# A helical minibinder for an Alteromonas molybdopterin synthase sulfur carrier subunit

## The starting interface

The target was the sulfur carrier subunit of molybdopterin synthase from Alteromonas, and the binder was an 89-residue helical miniprotein. All structures and outcomes here were computed, and none was measured.

Target sequence: MMKVKLFAQIREVTGTESLEMAVPDDATIEGVRQALMAKGPQWQQALSANVLCACNQTLCDGTMVVSEQDEVAFFPPVTGG

Starting binder: GMSKEEKKANQLESFLYYVLESGDASFLQKLIENDKFFESVKKSGAKEKVLKVLEDLDKLEKNLKSGGVSDENAKEKVKLYKELKEKLQ

In silico complex, binder last:
């Protein structure tokens, strides 16, 4: 199982700070985001656009490949001021 | 529109807020040792934005201690935040 952590308004909207999940068939950050969005409308609202990600505490993008022991974090961008 | 440099600067600022909100001491140590992070800050012109995030350290330290974080973990995080701030100068 991989671990997912959610921050700020993503955590607040989904009511979820962290969860464990199987690596999706599309084994990338984008695949993880899509799998989480499928959980329901709050998840789709929180993750549909304009989110940043980190994999194993390193800033990354949606093309980053993920595996069973990875920790993926989603967090919103800070608007410029 | 924002330039590529401005977008990167905002991403680095957002990433640091994420580190401060959730990171433990080992995460902060890893960041301090990550030369690519400091290169990105320099290239994007994000120094002032990133330092501003760290200026709230005293407030964050008080919140961490009152929020049930262990004394030792909070002290180590504050030490590492100061080291990070110095490297960004």
């Amino acid at each position: 199982m991989m671990k997912v952590k959610l921050f700020a308004q993503i955590r607040e909207v989904t009511g979820t700070e962290s969860l464990e999940m199987a690596v999706p068939d599309d084994a990338t950050i984008e695949g993880v985001r899509q799998a989480l969005m499928a959980k329901g409308p709050q998840w789709q609202q929180a993750l549909s656009a304009n989110v940043l990600c980190a994999c194993n505490q390193t800033l990354c993008d949606g093309t980053m490949v993920v595996s069973e022991q990875d920790e993926v974090a989603f967090f919103p961008p800070v608007t410029g001021g | 529109g924002m330039s590529k440099e401005e977008k990167k600067a905002n991403q680095l600022e957002s990433f640091l807020y994420y580190v401060l909100e959730s990171g433990d001491a080992s995460f902060l140590q890893k960041l301090i040792e990550n030369d690519k992070f400091f290169e990105s800050v320099k290239k994007s012109g994000a120094k002032e934005k990133v330092l501003k995030v760290l200026e709230d350290l005293d407030k964050l330290e008080k919140n961490l201690k009152s929020g049930g974080v262990s004394d030792e973990n909070a002290k180590e995080k504050v030490k590492l935040y100061k080291e990070l701030k110095e490297k960004l100068q």

Helix 1 of the binder lay across a largely hydrophobic face of the target's strands. Its Phe15 sat against target Gln57, Thr58, Leu59 and Phe75, and its Tyr18 against target Phe7, Ala54, Ala73 and Phe75. Binder Ser14 hydrogen-bonded to the backbone of target Val78, and binder Glu21 formed a salt bridge with target Arg11. From helix 2, Phe27 and Lys30 reached the target loop carrying Asn56 and Gln57.

Each round made one or more swaps in the best binder so far, called the current lead, and was judged against it.

## Helix 1 and the scaffold behind it

Round 1 swapped Tyr81 to Phe, and the binder became a much tighter one in the prediction. This helix 5 position had no steady target contact with either ring, but the pose shifted. Binder Lys8 and Leu12 gained target Leu59 and binder Phe15 gained target Ala54, while binder Tyr18 left target Ala54 and Ala73 and binder Glu13 left target Val78. Removing the hydroxyl may have altered the binder's internal packing. The variant became the current lead.

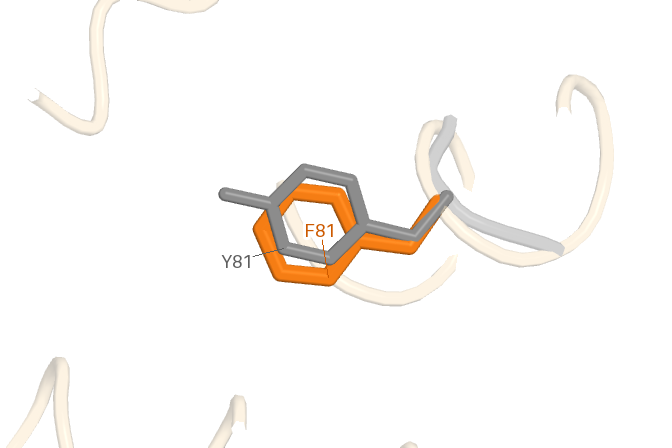
Tyr81 to Phe, with the old binder laid onto the new pose, the old side chain gray and the new one orange; target residues, blue in these close-ups, are too distant to appear. In every panel, a dashed line is a polar contact in that particular model; the text follows the consensus of the predictions, so the two can differ.

In round 2, our calculations indicated that Phe15 to Leu strongly disfavored complex formation. The ring had spanned target Ala54, Gln57, Leu59 and Phe75, and without it no reliable pose emerged. Leucine is also hydrophobic, so the site probably needed the ring's size and flat shape.

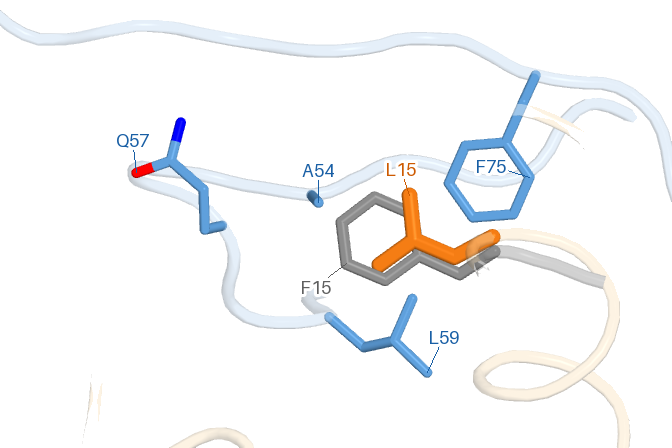
Phe15 to Leu, laid onto the earlier pose, with target Ala54, Gln57, Leu59 and Phe75.

Round 3 tried Gly67 to Ala, which seemed to hurt predicted binding. Neither residue in this binder loop held a target contact, though binder Asn34 lost its packing on target Gln57. Glycine permits backbone angles that alanine resists, so the effect may have passed through the fold.

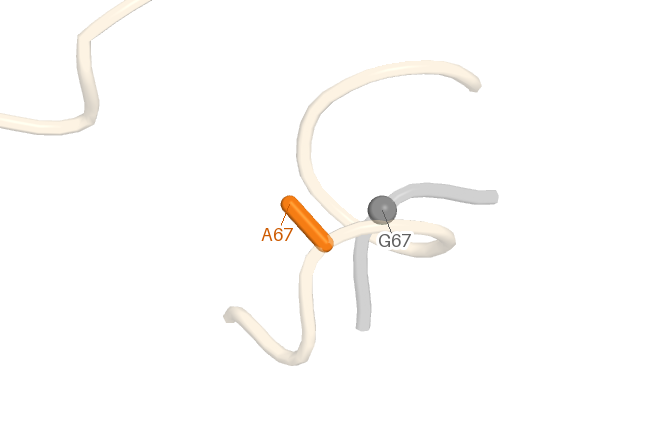
Gly67 to Ala, with no target residue near enough to draw.

Round 4 combined Lys8 to Phe, Phe15 to Tyr and Phe37 to Leu, for a large predicted setback. In the current lead, Lys8 touched target Leu59, Phe15 filled the neighboring patch and Phe37 grazed target Gln57. The variant could not be placed with confidence. A hydroxyl at position 15 might be hard to bury, but no swap was isolated.

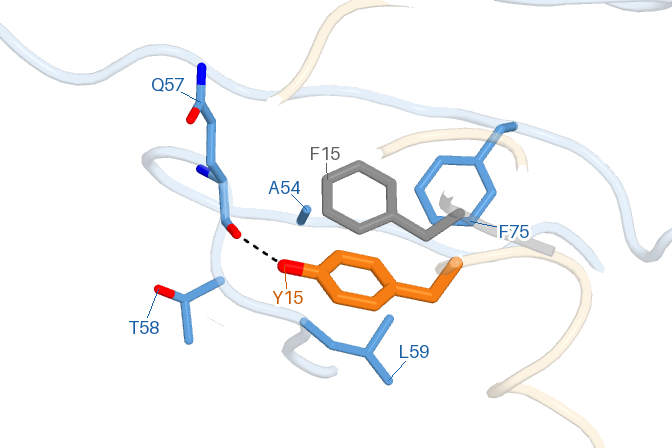
Phe15 to Tyr, with target Ala54, Gln57, Thr58, Leu59 and Phe75.

## Helices 1 and 2 around target Phe7 and Gln57

Once round 5 introduced Val19 to Phe, Lys30 to Ile and Leu31 to Glu, the binder was predicted to be far weaker, and its pose was uncertain. Val19 had rested on target Phe7, the other two on target Gln57, and Lys30 had paired with target Glu71. Removing that positive charge while adding a negative one next door may have contributed.

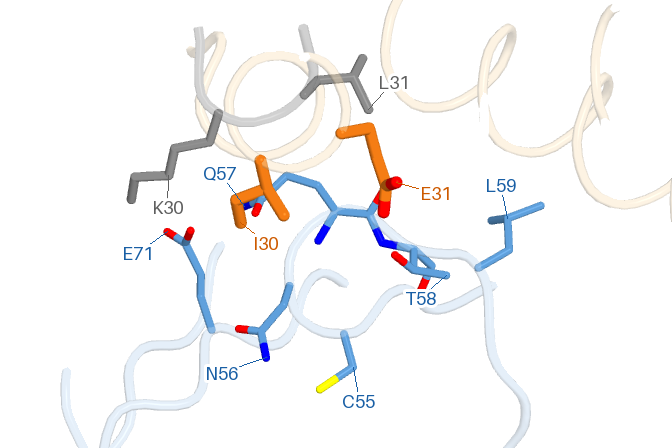
Lys30 to Ile and Leu31 to Glu, laid onto the earlier pose, with target Cys55 through Leu59 and Glu71.

For round 6, the calculations indicated that Ser14 to Arg, Phe15 to Ile and Phe27 to Met together strongly disfavored the complex. No dependable pose remained. Little Ser14 had fitted against target Phe75, Pro77 and Val78, and Phe27 had covered target Lys5, Phe7, Gln57, Glu71 and Ala73. Crowding the first site or losing either ring could have been responsible.

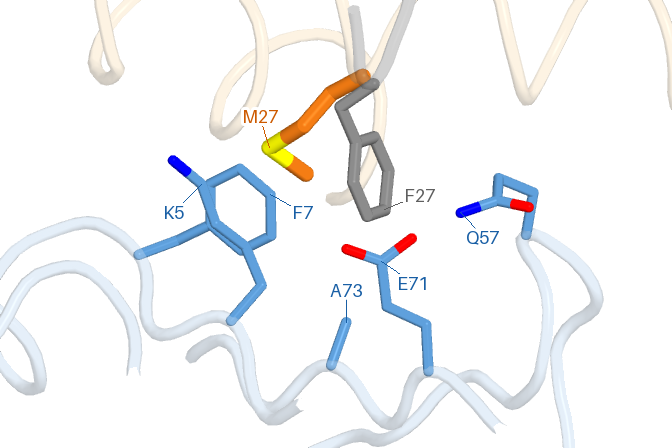
Phe27 to Met, laid onto the earlier pose, with target Lys5, Phe7, Gln57, Glu71 and Ala73.

Round 7, Ser22 to Ala, appeared to hurt binding in the model. Alanine still touched target Phe7, but binder Asp24 lost its packing on target Lys5, and binder Asn34 its packing on target Gln57. The serine hydroxyl may have helped shape the turn into helix 2.

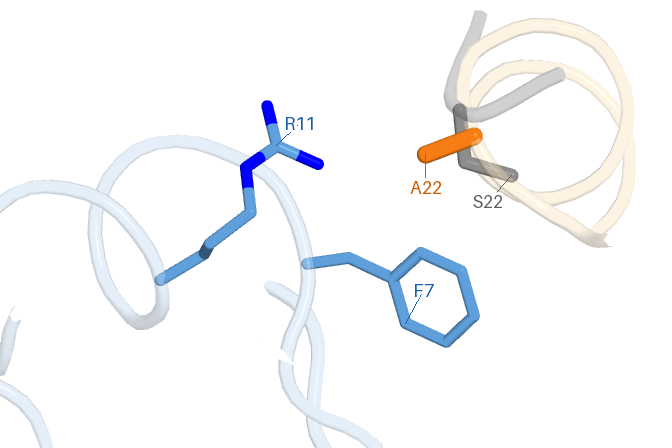
Ser22 to Ala, with target Phe7 and Arg11.

The prediction for round 8, with Ser14 to Thr, Val19 to Ala and Asn34 to Ser, was a major setback with no convincing pose. Threonine added a branch beside target Pro77 and Val78, and alanine offered target Phe7 less surface. Serine shortened a side chain that had hydrogen-bonded to target Thr58 and the backbone of target Asn56 and Gln57. Their separate costs were unknown.

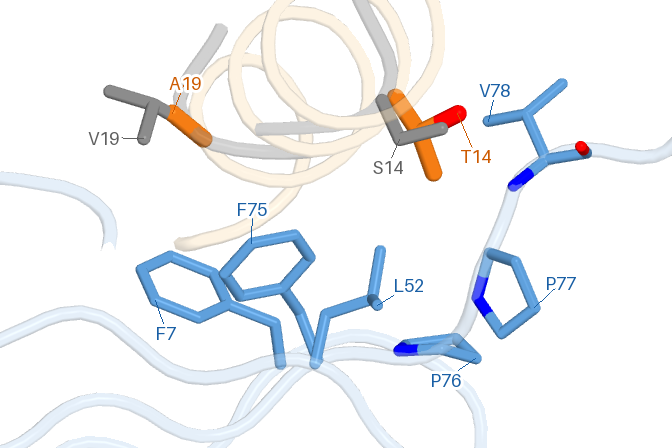
Ser14 to Thr and Val19 to Ala, laid onto the earlier pose, with target Phe7, Leu52 and Phe75 through Val78.

With Asn10 to Tyr, Ser22 to Glu and Leu31 to Asn in round 9, the binder became much weaker by prediction and had no trustworthy placement. Asn10 had made no steady contact. The other swaps put a charge beside target Phe7 and a polar group where leucine had met target Gln57, either of which might have spoiled the packing.

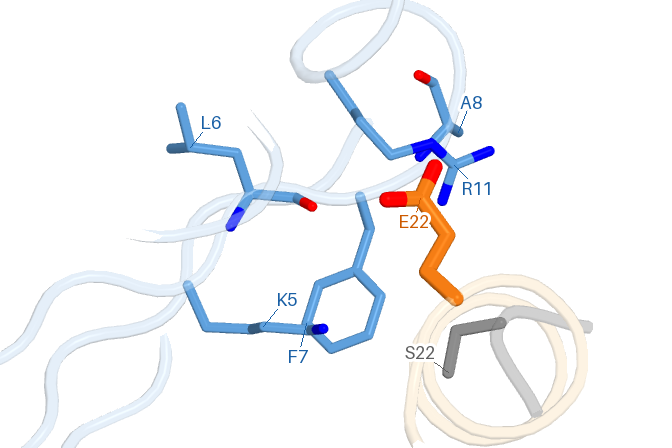
Ser22 to Glu, laid onto the earlier pose, with target Lys5 through Ala8 and Arg11.

Round 10 changed Val19 to Tyr, which our calculations found strongly unfavorable to the complex. Valine's contact with target Phe7 gave way to an unreliable pose. There was probably too little room for a ring, which would also fit the phenylalanine in round 5.

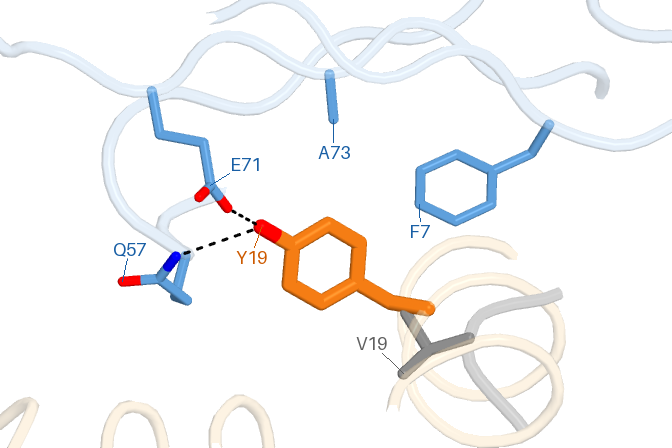
Val19 to Tyr, with target Phe7, Gln57, Glu71 and Ala73.

Round 11 brought Ser26 to Asp, Phe27 to Tyr and Asn73 to Asp, and the set seemed to help predicted binding. Only position 27 touched the target, where tyrosine kept Lys5, Phe7, Gln57 and Glu71 but not Ala73. A hydroxyl could suit those polar neighbors, although the aspartates may have acted through charge or helix stability. All three were carried into the current lead.

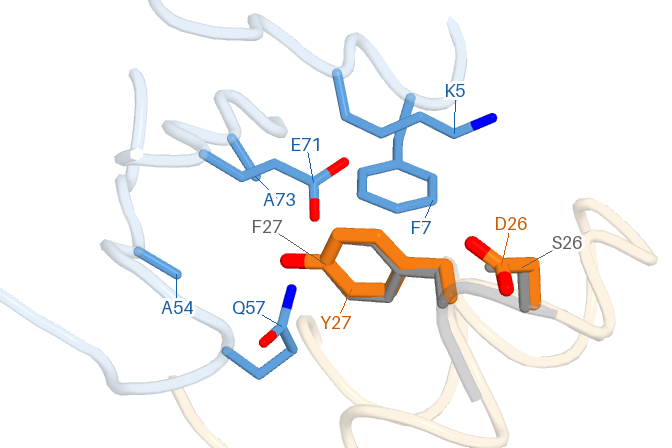
Phe27 to Tyr and Ser26 to Asp, with target Lys5, Phe7, Ala54, Gln57, Glu71 and Ala73.

Round 12 made Gln11 to Ala, Tyr27 to Ile and Lys30 to Glu, in sum a large computed setback that left the pose in doubt. The swaps trimmed the side chain on target Leu52, removed the ring on target Phe7 and reversed the charge facing target Glu71. Repulsion between the glutamates was one plausible cause.

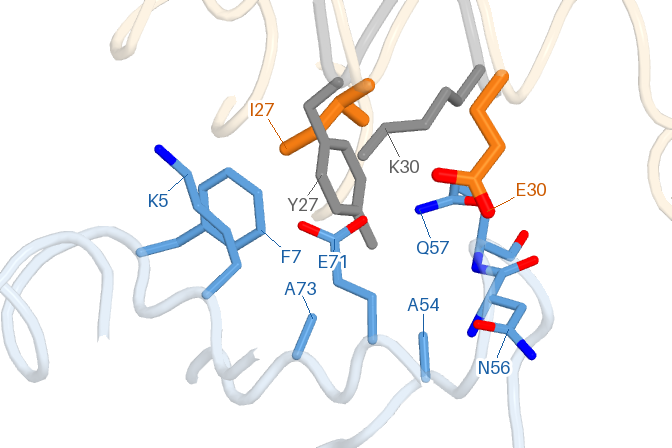
Tyr27 to Ile and Lys30 to Glu, laid onto the earlier pose, with target Lys5, Phe7, Ala54, Asn56, Gln57, Glu71 and Ala73.

## The target's C-terminal loop, the central patch and the periphery

After Glu21 to Val in round 13, the binder was predicted to be neither tighter nor weaker, so the current lead stayed. Glu21 had only brushed target Arg11, and valine made no steady contact. This edge position apparently contributed little. Binder Ser14 also left target Phe75 without evident cost.

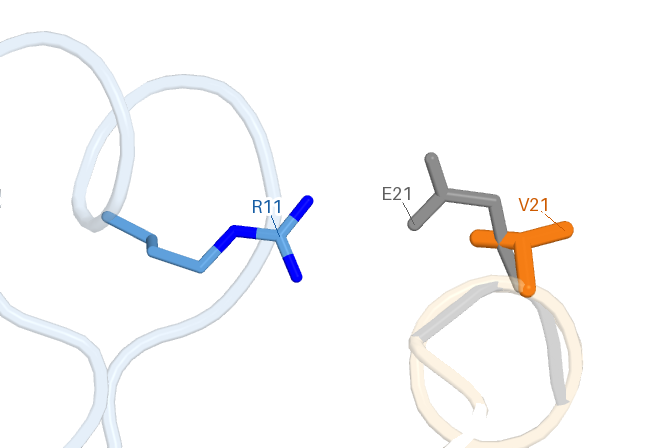
Glu21 to Val, with target Arg11.

In round 14, Lys7 to Phe, Gln11 to Phe and Glu13 to Arg were calculated to disfavor the complex strongly. The new ring at 7 reached target Gly81, the one at 11 added target Leu59 to Leu52, and Arg13 stayed clear. However, binder Ser14 lost target Phe75, Pro77 and its hydrogen bond to Val78. The added bulk may have pried helix 1 off that loop.

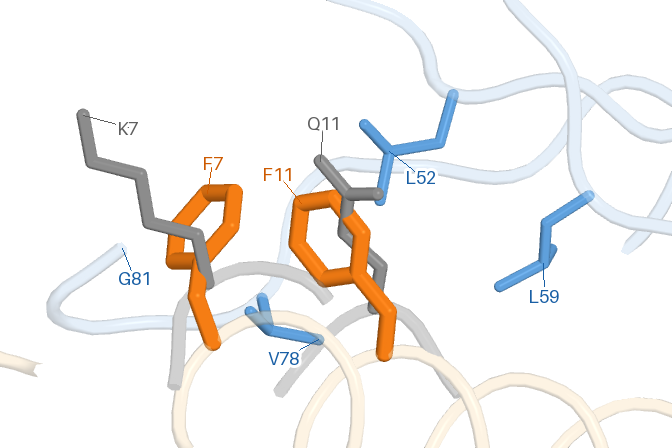
Gln11 to Phe and Lys7 to Phe, with target Leu52, Leu59, Val78 and Gly81.

Round 15, with Asn10 to Leu, Tyr18 to Met and Glu21 to Trp, looked harmful to modelled binding. Leu10 and Trp21 found no steady partner. Met18 kept tyrosine's contacts with target Phe7, Ala8, Phe75 and Pro76 but lost Val78. The added hydrophobic groups apparently bought no packing, though no single swap could be blamed.

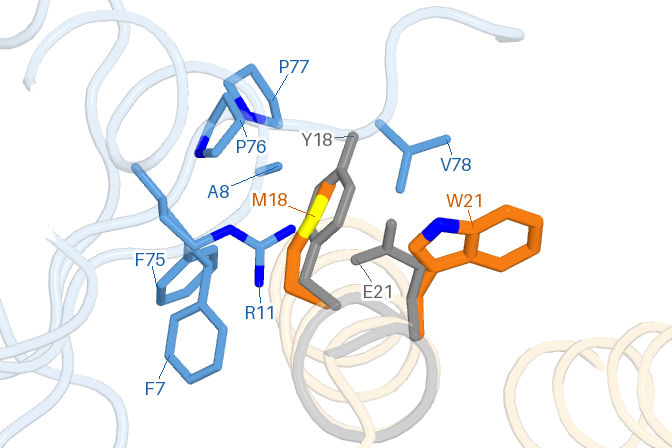
Tyr18 to Met and Glu21 to Trp, with target Phe7, Ala8, Arg11 and Phe75 through Val78.

Round 16, Tyr18 to Asn, was a predicted improvement. Asparagine gave up target Ala8 and Val78, kept Phe7 and Phe75, and hydrogen-bonded to the backbone of Pro76. Its amide could donate to that carbonyl, as methionine's side chain could not, which probably outweighed the lost packing. This became the current lead.

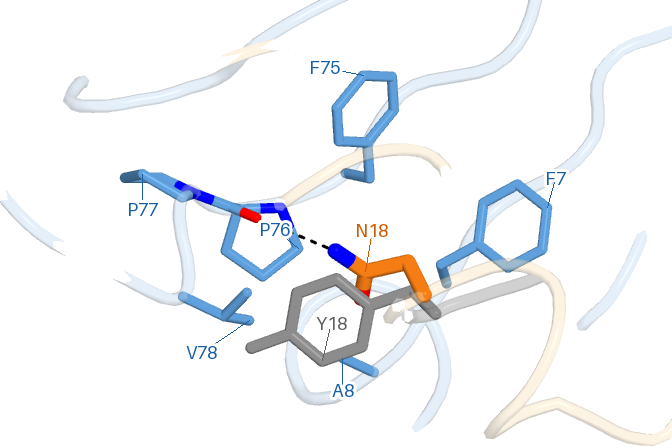
Tyr18 to Asn, with target Phe7, Ala8 and Phe75 through Val78.

Once round 17 introduced Lys65 to Ile, predicted binding was about the same, and the swap was not kept. Neither side chain in this binder loop had a steady target contact, consistent with the neutral result.

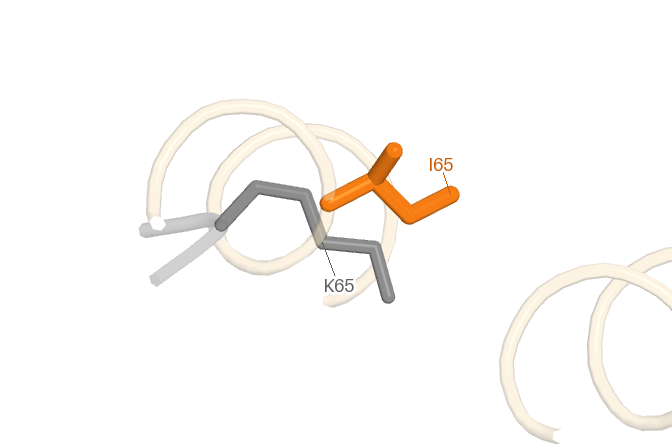
Lys65 to Ile, with no target residue near enough to draw.

For round 18, our calculations indicated that Phe15 to Val strongly disfavored complex formation. Valine kept target Phe75 but lost Ala54, Gln57 and Leu59. Binder Val19 and Tyr27 gained target Phe75, while binder Ser14 and Tyr17 lost contacts with the target's Pro77–Val78 loop. The binder seemed to resettle around the gap left by the ring.

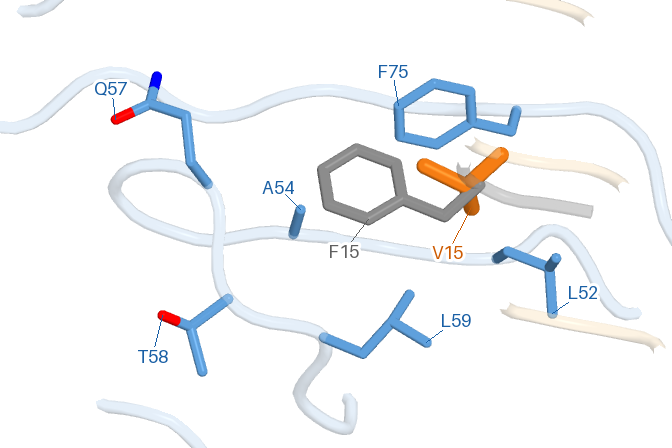
Phe15 to Val, with target Leu52, Ala54, Gln57, Thr58, Leu59 and Phe75.

## The whole interface

The best design came from round 16 and carried Tyr18 to Asn, Ser26 to Asp, Phe27 to Tyr, Asn73 to Asp and Tyr81 to Phe. It was predicted to bind far better than the start, with a confidently modelled interface.

Final binder: GMSKEEKKANQLESFLYNVLESGDADYLQKLIENDKFFESVKKSGAKEKVLKVLEDLDKLEKNLKSGGVSDEDAKEKVKLFKELKEKLQ

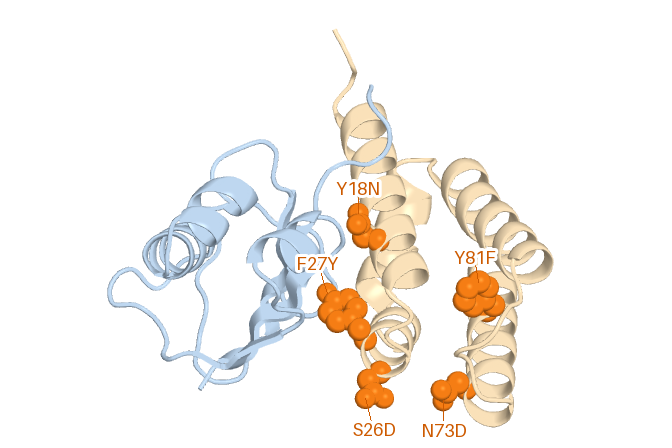
The final complex, with the target pale blue, the binder pale orange and side chains that differ from the start as orange spheres.

The predictions favored a binder built around Phe15, covering target Ala54, Gln57, Leu59 and Phe75. Leucine and valine each fell far short there. Beside it, they favored two small polar residues bonded to the target's backbone, Ser14 to Val78 and Asn18 to Pro76. Near target Phe7, they preferred compact valine to tyrosine at binder position 19, and serine to alanine at 22.

Beyond helix 1, the favored designs kept an aromatic ring at 27, Lys30 opposite target Glu71, Leu31 on target Gln57 and Asn34 bonded to the target's Gln57–Thr58 loop. These were only changed in groups, so their individual importance was less certain. Binder Glu21 paired with target Arg11 in the final model but had earlier appeared dispensable.

The predictions argued against shrinking position 15, crowding position 19, or adding bulk that cost Ser14 its hydrogen bond. Away from the interface they favored Phe81 and Gly67, so a position without target contacts could not be assumed free to change.